The target is a protein-tyrosine-phosphatase from Burkholderiaceae.

Target sequence: MFANVLIVCHANVCRSPAAEWLFRSRQHGRGARPIAFRSAGLRAIDGHGMDPVMRRLLEERGVDGGTTGGHRSRRLDRRSVRDADLILVTEQRQVKDVEDLEPTSRGKVYSLGKWDACGSADVVDPHGRDEAVYRDSLAHIEHLVMGWLNKIC

Starting binder: NNMTLEEVAAAFEEHKHRGDPMRMMILILHLNKLRKRAVAAGLDESSPEIRRIEALKDRVRKVIKSM

Here is the predicted structure of the unmutated complex.
């Protein structure tokens, strides 16, 4: 079964780390053994912490603040792509970006929104925008995370 | 656990019309494991074994996209 899932966005400071920690938190009590969730960014600069607005909003949703403080952004690399069992991107166009980086990934790269019944909208990048945009994006991410957990757990 | 390529191909043919994308994605997982073992054994992308794995992956991937 899936043991190692990689979530990918552009910078790895907002959307993909939010998804990573929601996956980690919400998988508890689901399925026979824990799945390893990690995240990376296609154009990330290594070593940045999670966006502080997103981090606070995750804590409001019951994600342990001590664990989100450990996030450090990292640039997506070919080894991470090859090692993942499943790769979930925050925007549909990023599927091709991951496959171009590592062509053997074809068949395991999908949009985080793949199962969204309302049409597979990209996850909005809230960085630098009003807090309402962060809240809407995070609510969307959690909905998608729960849909994936129902299928992979 | 460790399906052969022939077993993955048979499972694909049996289930490809049942509208179960997760079963198809699990087949991709098995094909990726087979490829990883073949590479560890010294084969490369020009080998018939890896070419057959990639061909079946393409067929499974297309079924997933159609869902």
């Amino acid at each position: 079964m899936f043991a190692n899932v990689l979530i990918v966005c552009h910078a790895n400071v907002c959307r993909s780390p939010a998804a990573e920690w929601l996956f980690r938190s919400r998988q508890h009590g689901r399925g026979a053994r824990p799945i390893a969730f990690r995240s990376a960014g296609l154009r990330a600069i290594d070593g940045h912490g999670m966006d502080p607005v997103m981090r606070r909003l995750l804590e409001e949703r019951g994600v342990d603040g001590g664990t989100t403080g450990g996030h450090r952004s990292r640039r997506l690399d070919r080894r991470s792509v090859r090692d993942a069992d499943l790769i979930l991107v925050t925007e549909q166009r990023q599927v091709k970006d991951v496959e171009d980086l590592e062509p053997t990934s074809r068949g395991k790269v999908y949009s985080l929104g793949k199962w969204d019944a309302c049409g597979s909208a990209d996850v909005v990048d809230p960085h630098g925008r009003d807090e309402a945009v962060y809240r809407d994006s995070l609510a969307h991410i959690e909905h998608l995370v729960m849909g994936w957990l129902n299928k992979i757990c | 656990n460790n399906m052969t390529l022939e077993e993955v191909a048979a499972a694909f043919e049996e289930h490809k019309h049942r509208g179960d994308p997760m079963r198809m994605m699990i087949l991709i997982l098995h094909l990726n494991k087979l490829r990883k073992r073949a590479v560890a054994a010294g084969l490369d992308e020009s080998s018939p074994e890896i070419r057959r794995i990639e061909a079946l992956k393409d067929r499974v991937r297309k079924v997933i996209k159609s869902m």

Every structure and every effect on binding here comes from computation, and none from experiment.

## Candidate 1

We begin with K36D. The binder's Lys36, in helix 2, just grazes the target's Asp83. With this mutation, predicted affinity falls sharply. No reliable bound structure emerges, but a negative charge beside Asp83 plausibly turns attraction into repulsion.

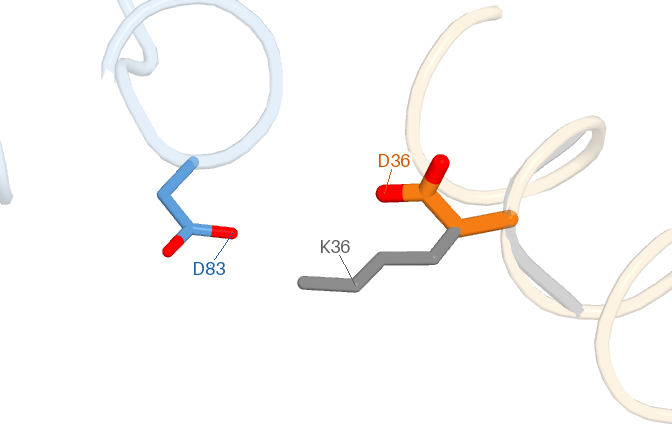
K36D overlaid on the earlier pose near Asp83, with the old side chain gray, the new one orange and target residues blue. The close-ups each come from a single predicted structure, whose polar contacts are dashed; the discussion ignores those that don't recur across predictions.

## Candidate 2

Next is K65N, in helix 3, where the lysine has no lasting contact with the target. If the binder takes on this mutation, its engagement is predicted to be enhanced. Asn65 only brushes the target's Tyr110, too little to explain the gain. This becomes our working design.

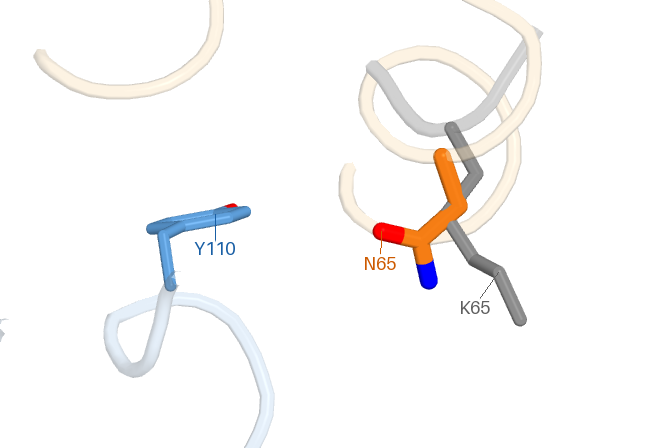
K65N with the target's Tyr110.

## Candidate 3

Now take M25F + I26V + I28V + R61K. In helix 2, Met25 nestles against the target's Tyr110, Lys114, Trp115 and Trp148, Ile26 against Met1 and Phe2, and Ile28 against Gly107. Arg61, in helix 3, lies along Arg106 and Gly107.

When these mutations are introduced, the modelled complex is far weaker. It has no dependable geometry. The substitutions look conservative, yet together they reshape much of the binding face, and we cannot single one out.

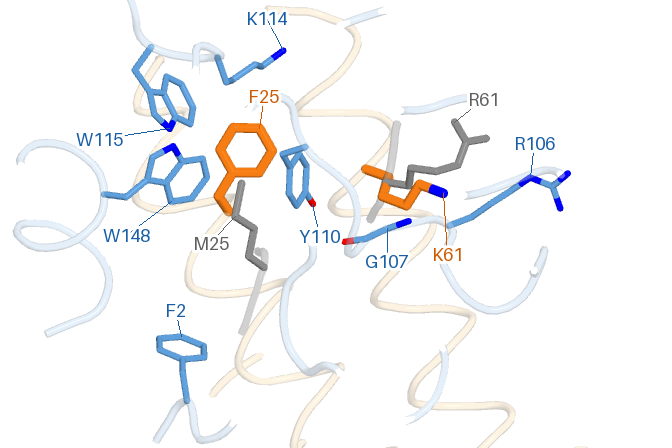
M25F and R61K with the target's Arg106, Gly107, Tyr110, Trp115 and Trp148.

## Candidate 4

I26L alone changes the binder side chain that meets the target's Met1 and Phe2. Through this mutation, predicted affinity holds about steady. Leu26 keeps Phe2 and lets go of Met1, so a similarly sized hydrophobic residue apparently serves as well. We keep Ile26.

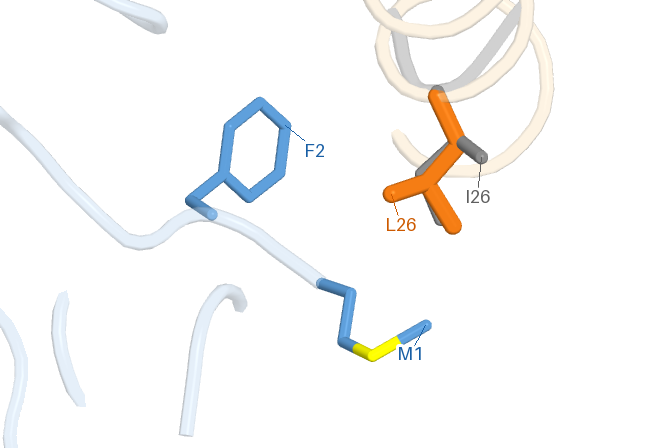
I26L with the target's Met1 and Phe2.

## Candidate 5

With I28H, we replace the isoleucine resting on the target's Gly107. If the binder takes on histidine here, its engagement will likely be severely impaired. His28 still meets Gly107, but the binder's Lys57 loses its hydrogen bond to the backbone of the target's Thr104. The ring may shift the fit in this background, and we leave it out.

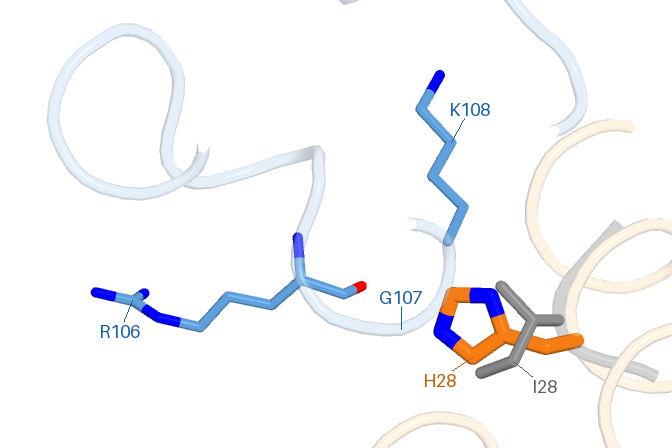
I28H with the target's Arg106, Gly107 and Lys108.

## Candidate 6

Now consider M22I + I28H. The binder's Met22, in helix 2, touches the target's Phe2 and Lys151, while Ile28 sits on Gly107. When both mutations are introduced, the modelled complex is about as tight as the working design's.

Ile22 trades Phe2 for Trp115 and keeps Lys151, while His28 stays on Gly107. The Lys57 hydrogen bond is again missing, and the binder's Leu29 loses Met1. Comparison with the last candidate suggests that Ile22 offsets the histidine's cost, though the contacts do not show how. Neither mutation is adopted here.

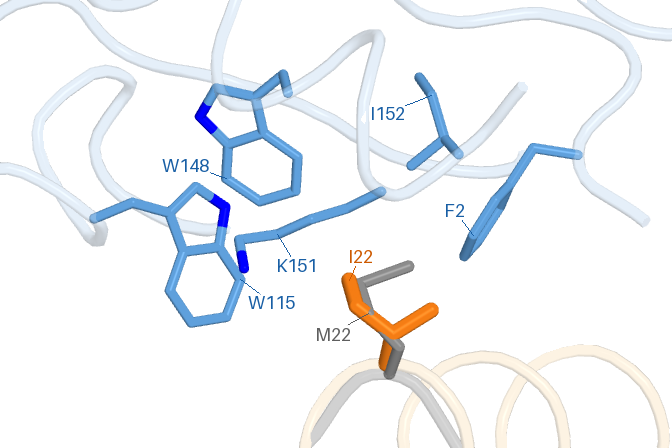
M22I with the target's Phe2, Trp115 and Lys151.

## Candidate 7

M25D + K36M alters the methionine among the target's Tyr110, Lys114, Trp115 and Trp148, and the lysine skimming Arg82 and Asp83. With this pair, predicted affinity drops steeply. No trustworthy arrangement is found. Burying a carboxylate among aromatic rings should be costly, but losing Lys36 could also contribute.

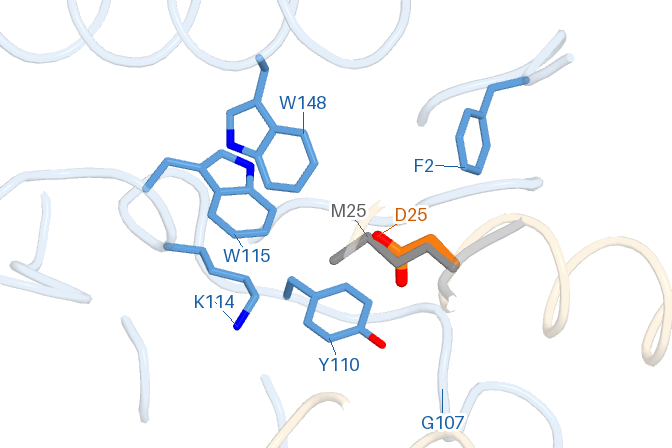
M25D overlaid on the earlier pose, with the target's Tyr110, Trp115 and Trp148.

## Candidate 8

We turn to K57E + M67P. Lys57, in helix 3, hydrogen-bonds to the target's Thr104 backbone, and the binder's terminal Met67 grazes Lys114. If the binder takes on these mutations, we expect its engagement to be badly impaired.

Neither new residue holds a contact, although the binder's Arg61 gains a hydrogen bond to the Arg106 backbone. Glutamate cannot donate a hydrogen bond as lysine does, which may explain the loss, but the proline's share is unknown.

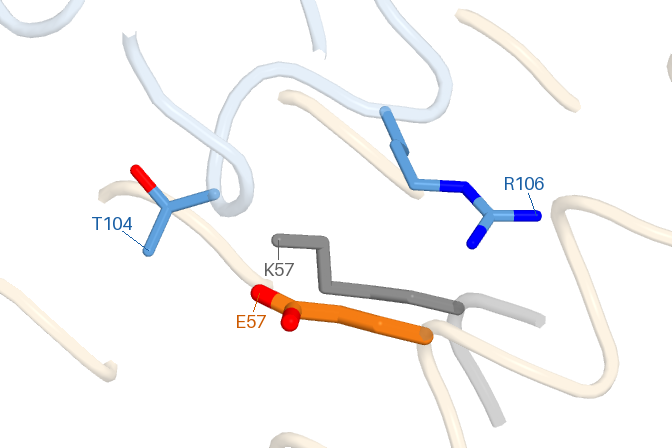
K57E with the target's Thr104 and Arg106.

## Candidate 9

Next comes M25Y + R35L + K57T + I64S. Met25 occupies the target's aromatic patch, Arg35 in helix 2 brushes Thr104, Lys57 bonds to that residue's backbone, and Ile64 in helix 3 leans on Tyr110. When all four are introduced, the predicted complex is much weaker. Its structure is unresolved. Shortening positions 57 and 64 could remove useful contacts, and tyrosine could crowd the patch, but these effects are entangled.

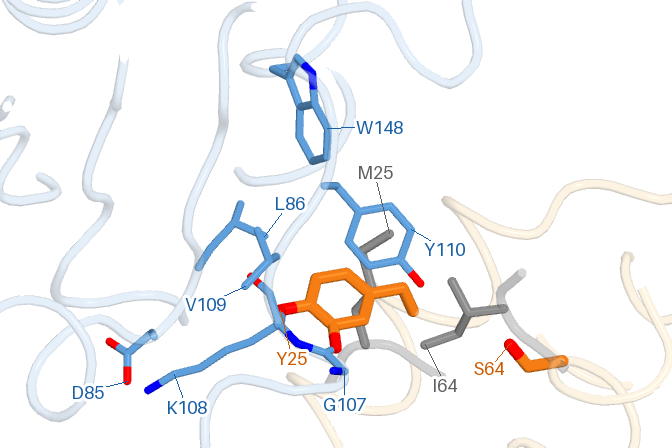
M25Y and I64S with the target's Asp85, Gly107, Tyr110 and Trp148.

## Candidate 10

M25R changes only the methionine lying against the target's Tyr110, Lys114, Trp115 and Trp148. Through this one mutation, computed affinity falls a long way. The binder finds no convincing placement. Arginine is long and flexible too, but its bulky, charged tip probably suits this largely nonpolar site poorly.

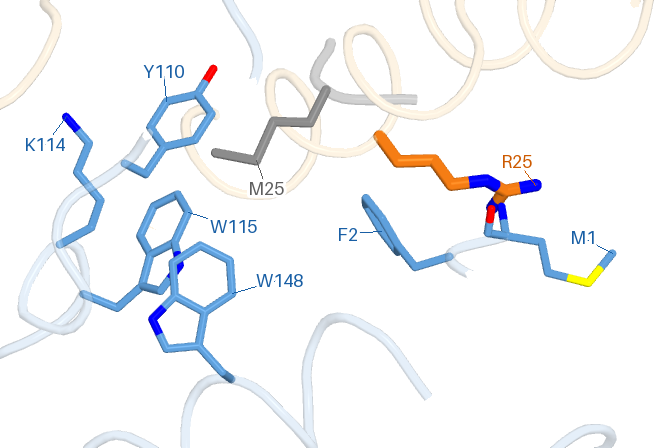
M25R with the target's Tyr110, Lys114, Trp115 and Trp148.

## Candidate 11

Consider M22I + I64V, where the binder's Met22 contacts the target's Phe2 and Lys151, and Ile64 contacts Tyr110. If the binder takes on this pair, its engagement will likely be enhanced.

Ile22 retains Lys151. Val64 stays against Tyr110, and its backbone now hydrogen-bonds to Lys114. Compact, branched side chains may let the helices settle more closely, though we cannot divide the credit. Both join Asn65 in the working design.

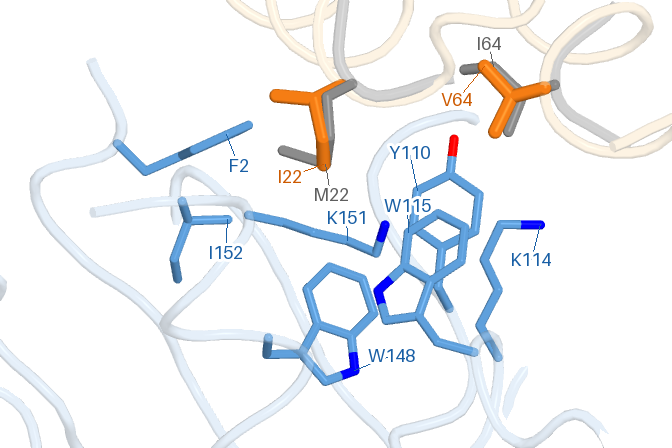
M22I and I64V with the target's Phe2, Tyr110, Lys114 and Lys151.

## Candidate 12

M25A + I28T shrinks the binder's residues at the aromatic patch and at Gly107. When these mutations are introduced, the modelled complex is far weaker.

Ala25 reaches only Tyr110. Thr28 touches Gly107 and Lys108 and hydrogen-bonds to the Gly107 backbone. Elsewhere, the binder's Pro21 gains Lys114, Ile22 gains Trp148, and Arg61 forms a salt bridge with Glu99. These additions apparently cannot replace methionine's packing, although threonine may carry its own cost.

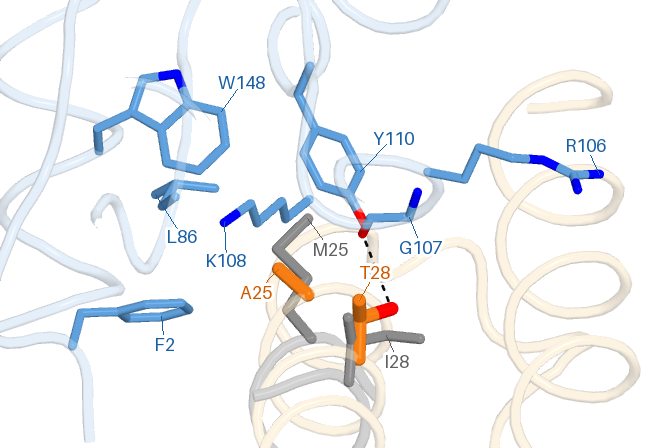
M25A and I28T with the target's Gly107, Lys108, Tyr110 and Trp148.

## Candidate 13

We revisit I28H at the target's Gly107, now with Ile22 and Val64 in the binder. This time, predicted affinity holds roughly steady. His28 keeps Gly107 and adds a hydrogen bond to the Arg106 backbone, while the binder's Lys57 loses Thr104 and Leu29 loses Met1. Gains and losses seem to cancel, so the same mutation can fare differently in a different background. Ile28 stays.

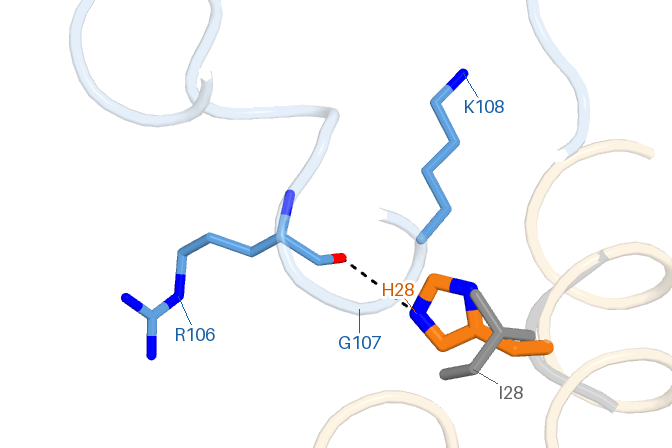
I28H with the target's Arg106, Gly107 and Lys108.

## Candidate 14

Here M25Y stands alone, replacing the methionine that meets the target's Tyr110, Lys114, Trp115 and Trp148. If the binder takes on tyrosine, its engagement is predicted to be greatly impaired. No credible bound structure results. Aromatic surroundings need not welcome another ring, and this site probably needs a slender chain that can bend to fit.

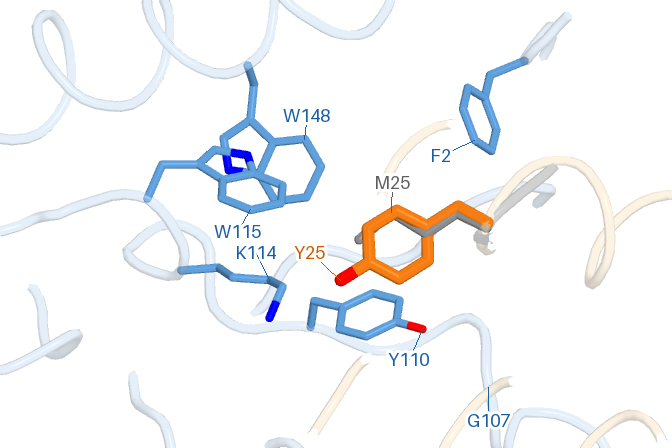
M25Y overlaid on the earlier pose, with the target's Tyr110, Trp115 and Trp148.

## Candidate 15

L29Y changes the helix 2 leucine that touches the target's Met1, Phe2 and Asp85. When it is introduced, the computed complex is much weaker. Tyr29 has the same neighbors, so the contacts alone do not explain this. Perhaps the larger ring fits awkwardly among them. We retain leucine.

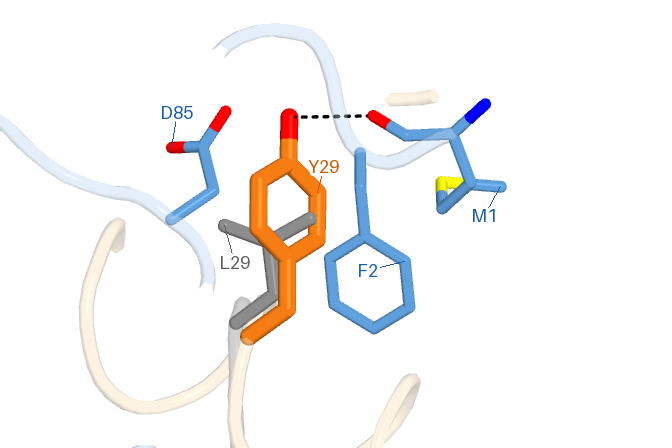
L29Y with the target's Met1, Phe2 and Asp85.

## Candidate 16

In I28H + R51Q, the isoleucine on the target's Gly107 changes along with a helix 3 arginine that makes no lasting contact. With this pair, predicted affinity is essentially unchanged. His28 repeats the exchange seen in candidate 13, and Gln51 stays clear of the target, suggesting that it matters little. The working design stands.

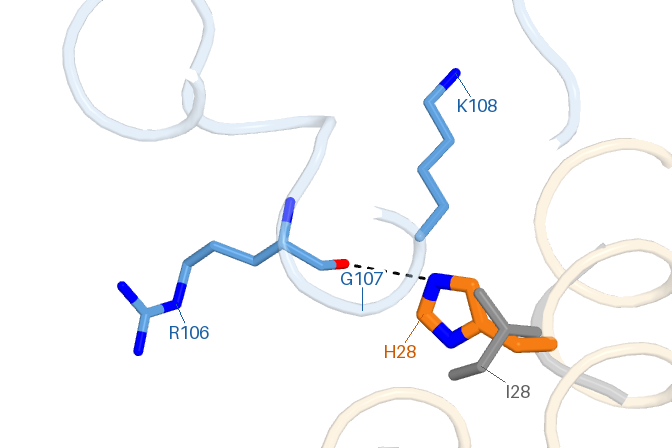
I28H with the target's Arg106, Gly107 and Lys108.

## Candidate 17

Now take I26L + V39E + L43M + D58E. Ile26 meets the target's Met1 and Phe2. Val39 in helix 2, Leu43 in a loop and Asp58 in helix 3 have no steady target contacts. If the binder takes on these mutations, its engagement will likely be enhanced.

Glu39 forms a salt bridge with the target's Arg82, and Glu58, longer than the aspartate it replaces, forms one with Arg106. Leu26 touches Met1 and Phe2, while Met43 stays away from the interface. The binder's Leu29 loses Met1, and Arg35 settles on Thr104, near the like charge of Arg82. Since I26L was neutral earlier, the salt bridges are the likeliest explanation, though neither is tested alone. All four enter the working design.

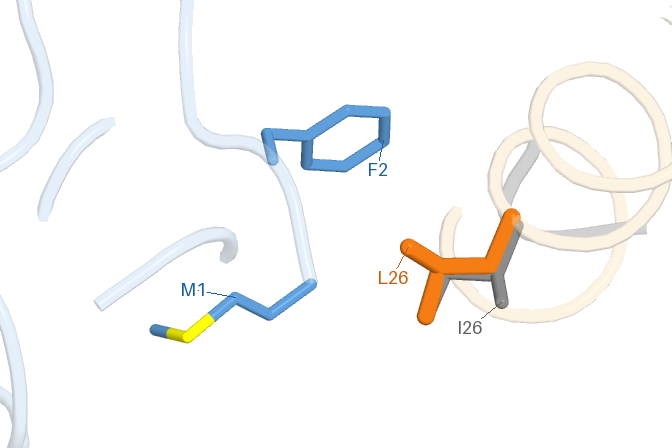
I26L with the target's Met1 and Phe2.

## Candidate 18

I22W + M25L + E58W + V64M alters Ile22 at the target's Lys151, Met25 in the aromatic patch (now including Phe2), Glu58 at Arg106, and Val64 at Tyr110. When these are introduced, the predicted complex is far weaker. No reliable structure is obtained. Added bulk, a branched residue at 25 and the removal of a salt-bridging charge could each contribute.

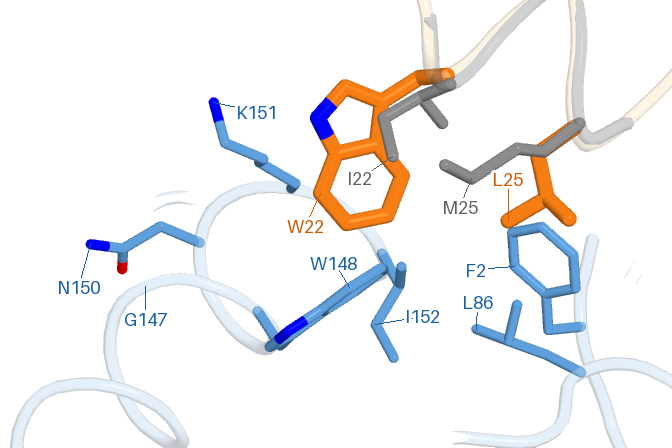
M25L and I22W overlaid on the earlier pose, with the target's Phe2, Trp148 and Lys151.

## What this target favors

The best design is candidate 17, carrying M22I + I26L + V39E + L43M + D58E + I64V + K65N. It is predicted to bind far better than the starting binder, with a confidently modelled interface.

Final binder: NNMTLEEVAAAFEEHKHRGDPIRMMLLILHLNKLRKRAEAAGMDESSPEIRRIEALKERVRKVVNSM

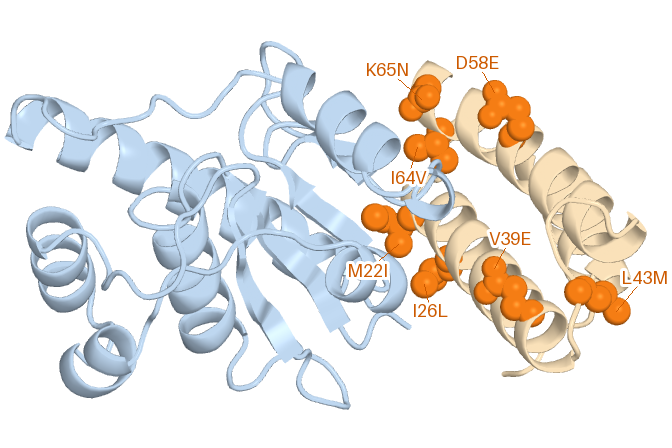
The final complex, with the target pale blue, the binder pale orange and side chains that differ from the start as orange spheres.

The predictions favor a hydrophobic center built on the binder's Met25, against the target's Phe2, Tyr110, Lys114, Trp115 and Trp148. Every candidate replacing it fares much worse, although only arginine and tyrosine are tested alone. Around it, they favor modest nonpolar side chains: Pro21 at Trp115, Ile22 at Lys151, leucine or isoleucine at 26 beside Met1 and Phe2, Ile28 at Gly107, Leu29 at Asp85, and Val64 at Tyr110. Asn65 helps for unclear reasons.

At the rim, they favor the binder's Glu39 and Glu58 facing the target's Arg82 and Arg106, with Lys36 and Lys57 donating hydrogen bonds to the backbone at Arg82 and Thr104. They argue against charge or rings at 25, tyrosine at 29, aspartate at 36 and probably glutamate at 57. Histidine at 28 is at best neutral, and is tolerated only in the designs that also carry Ile22.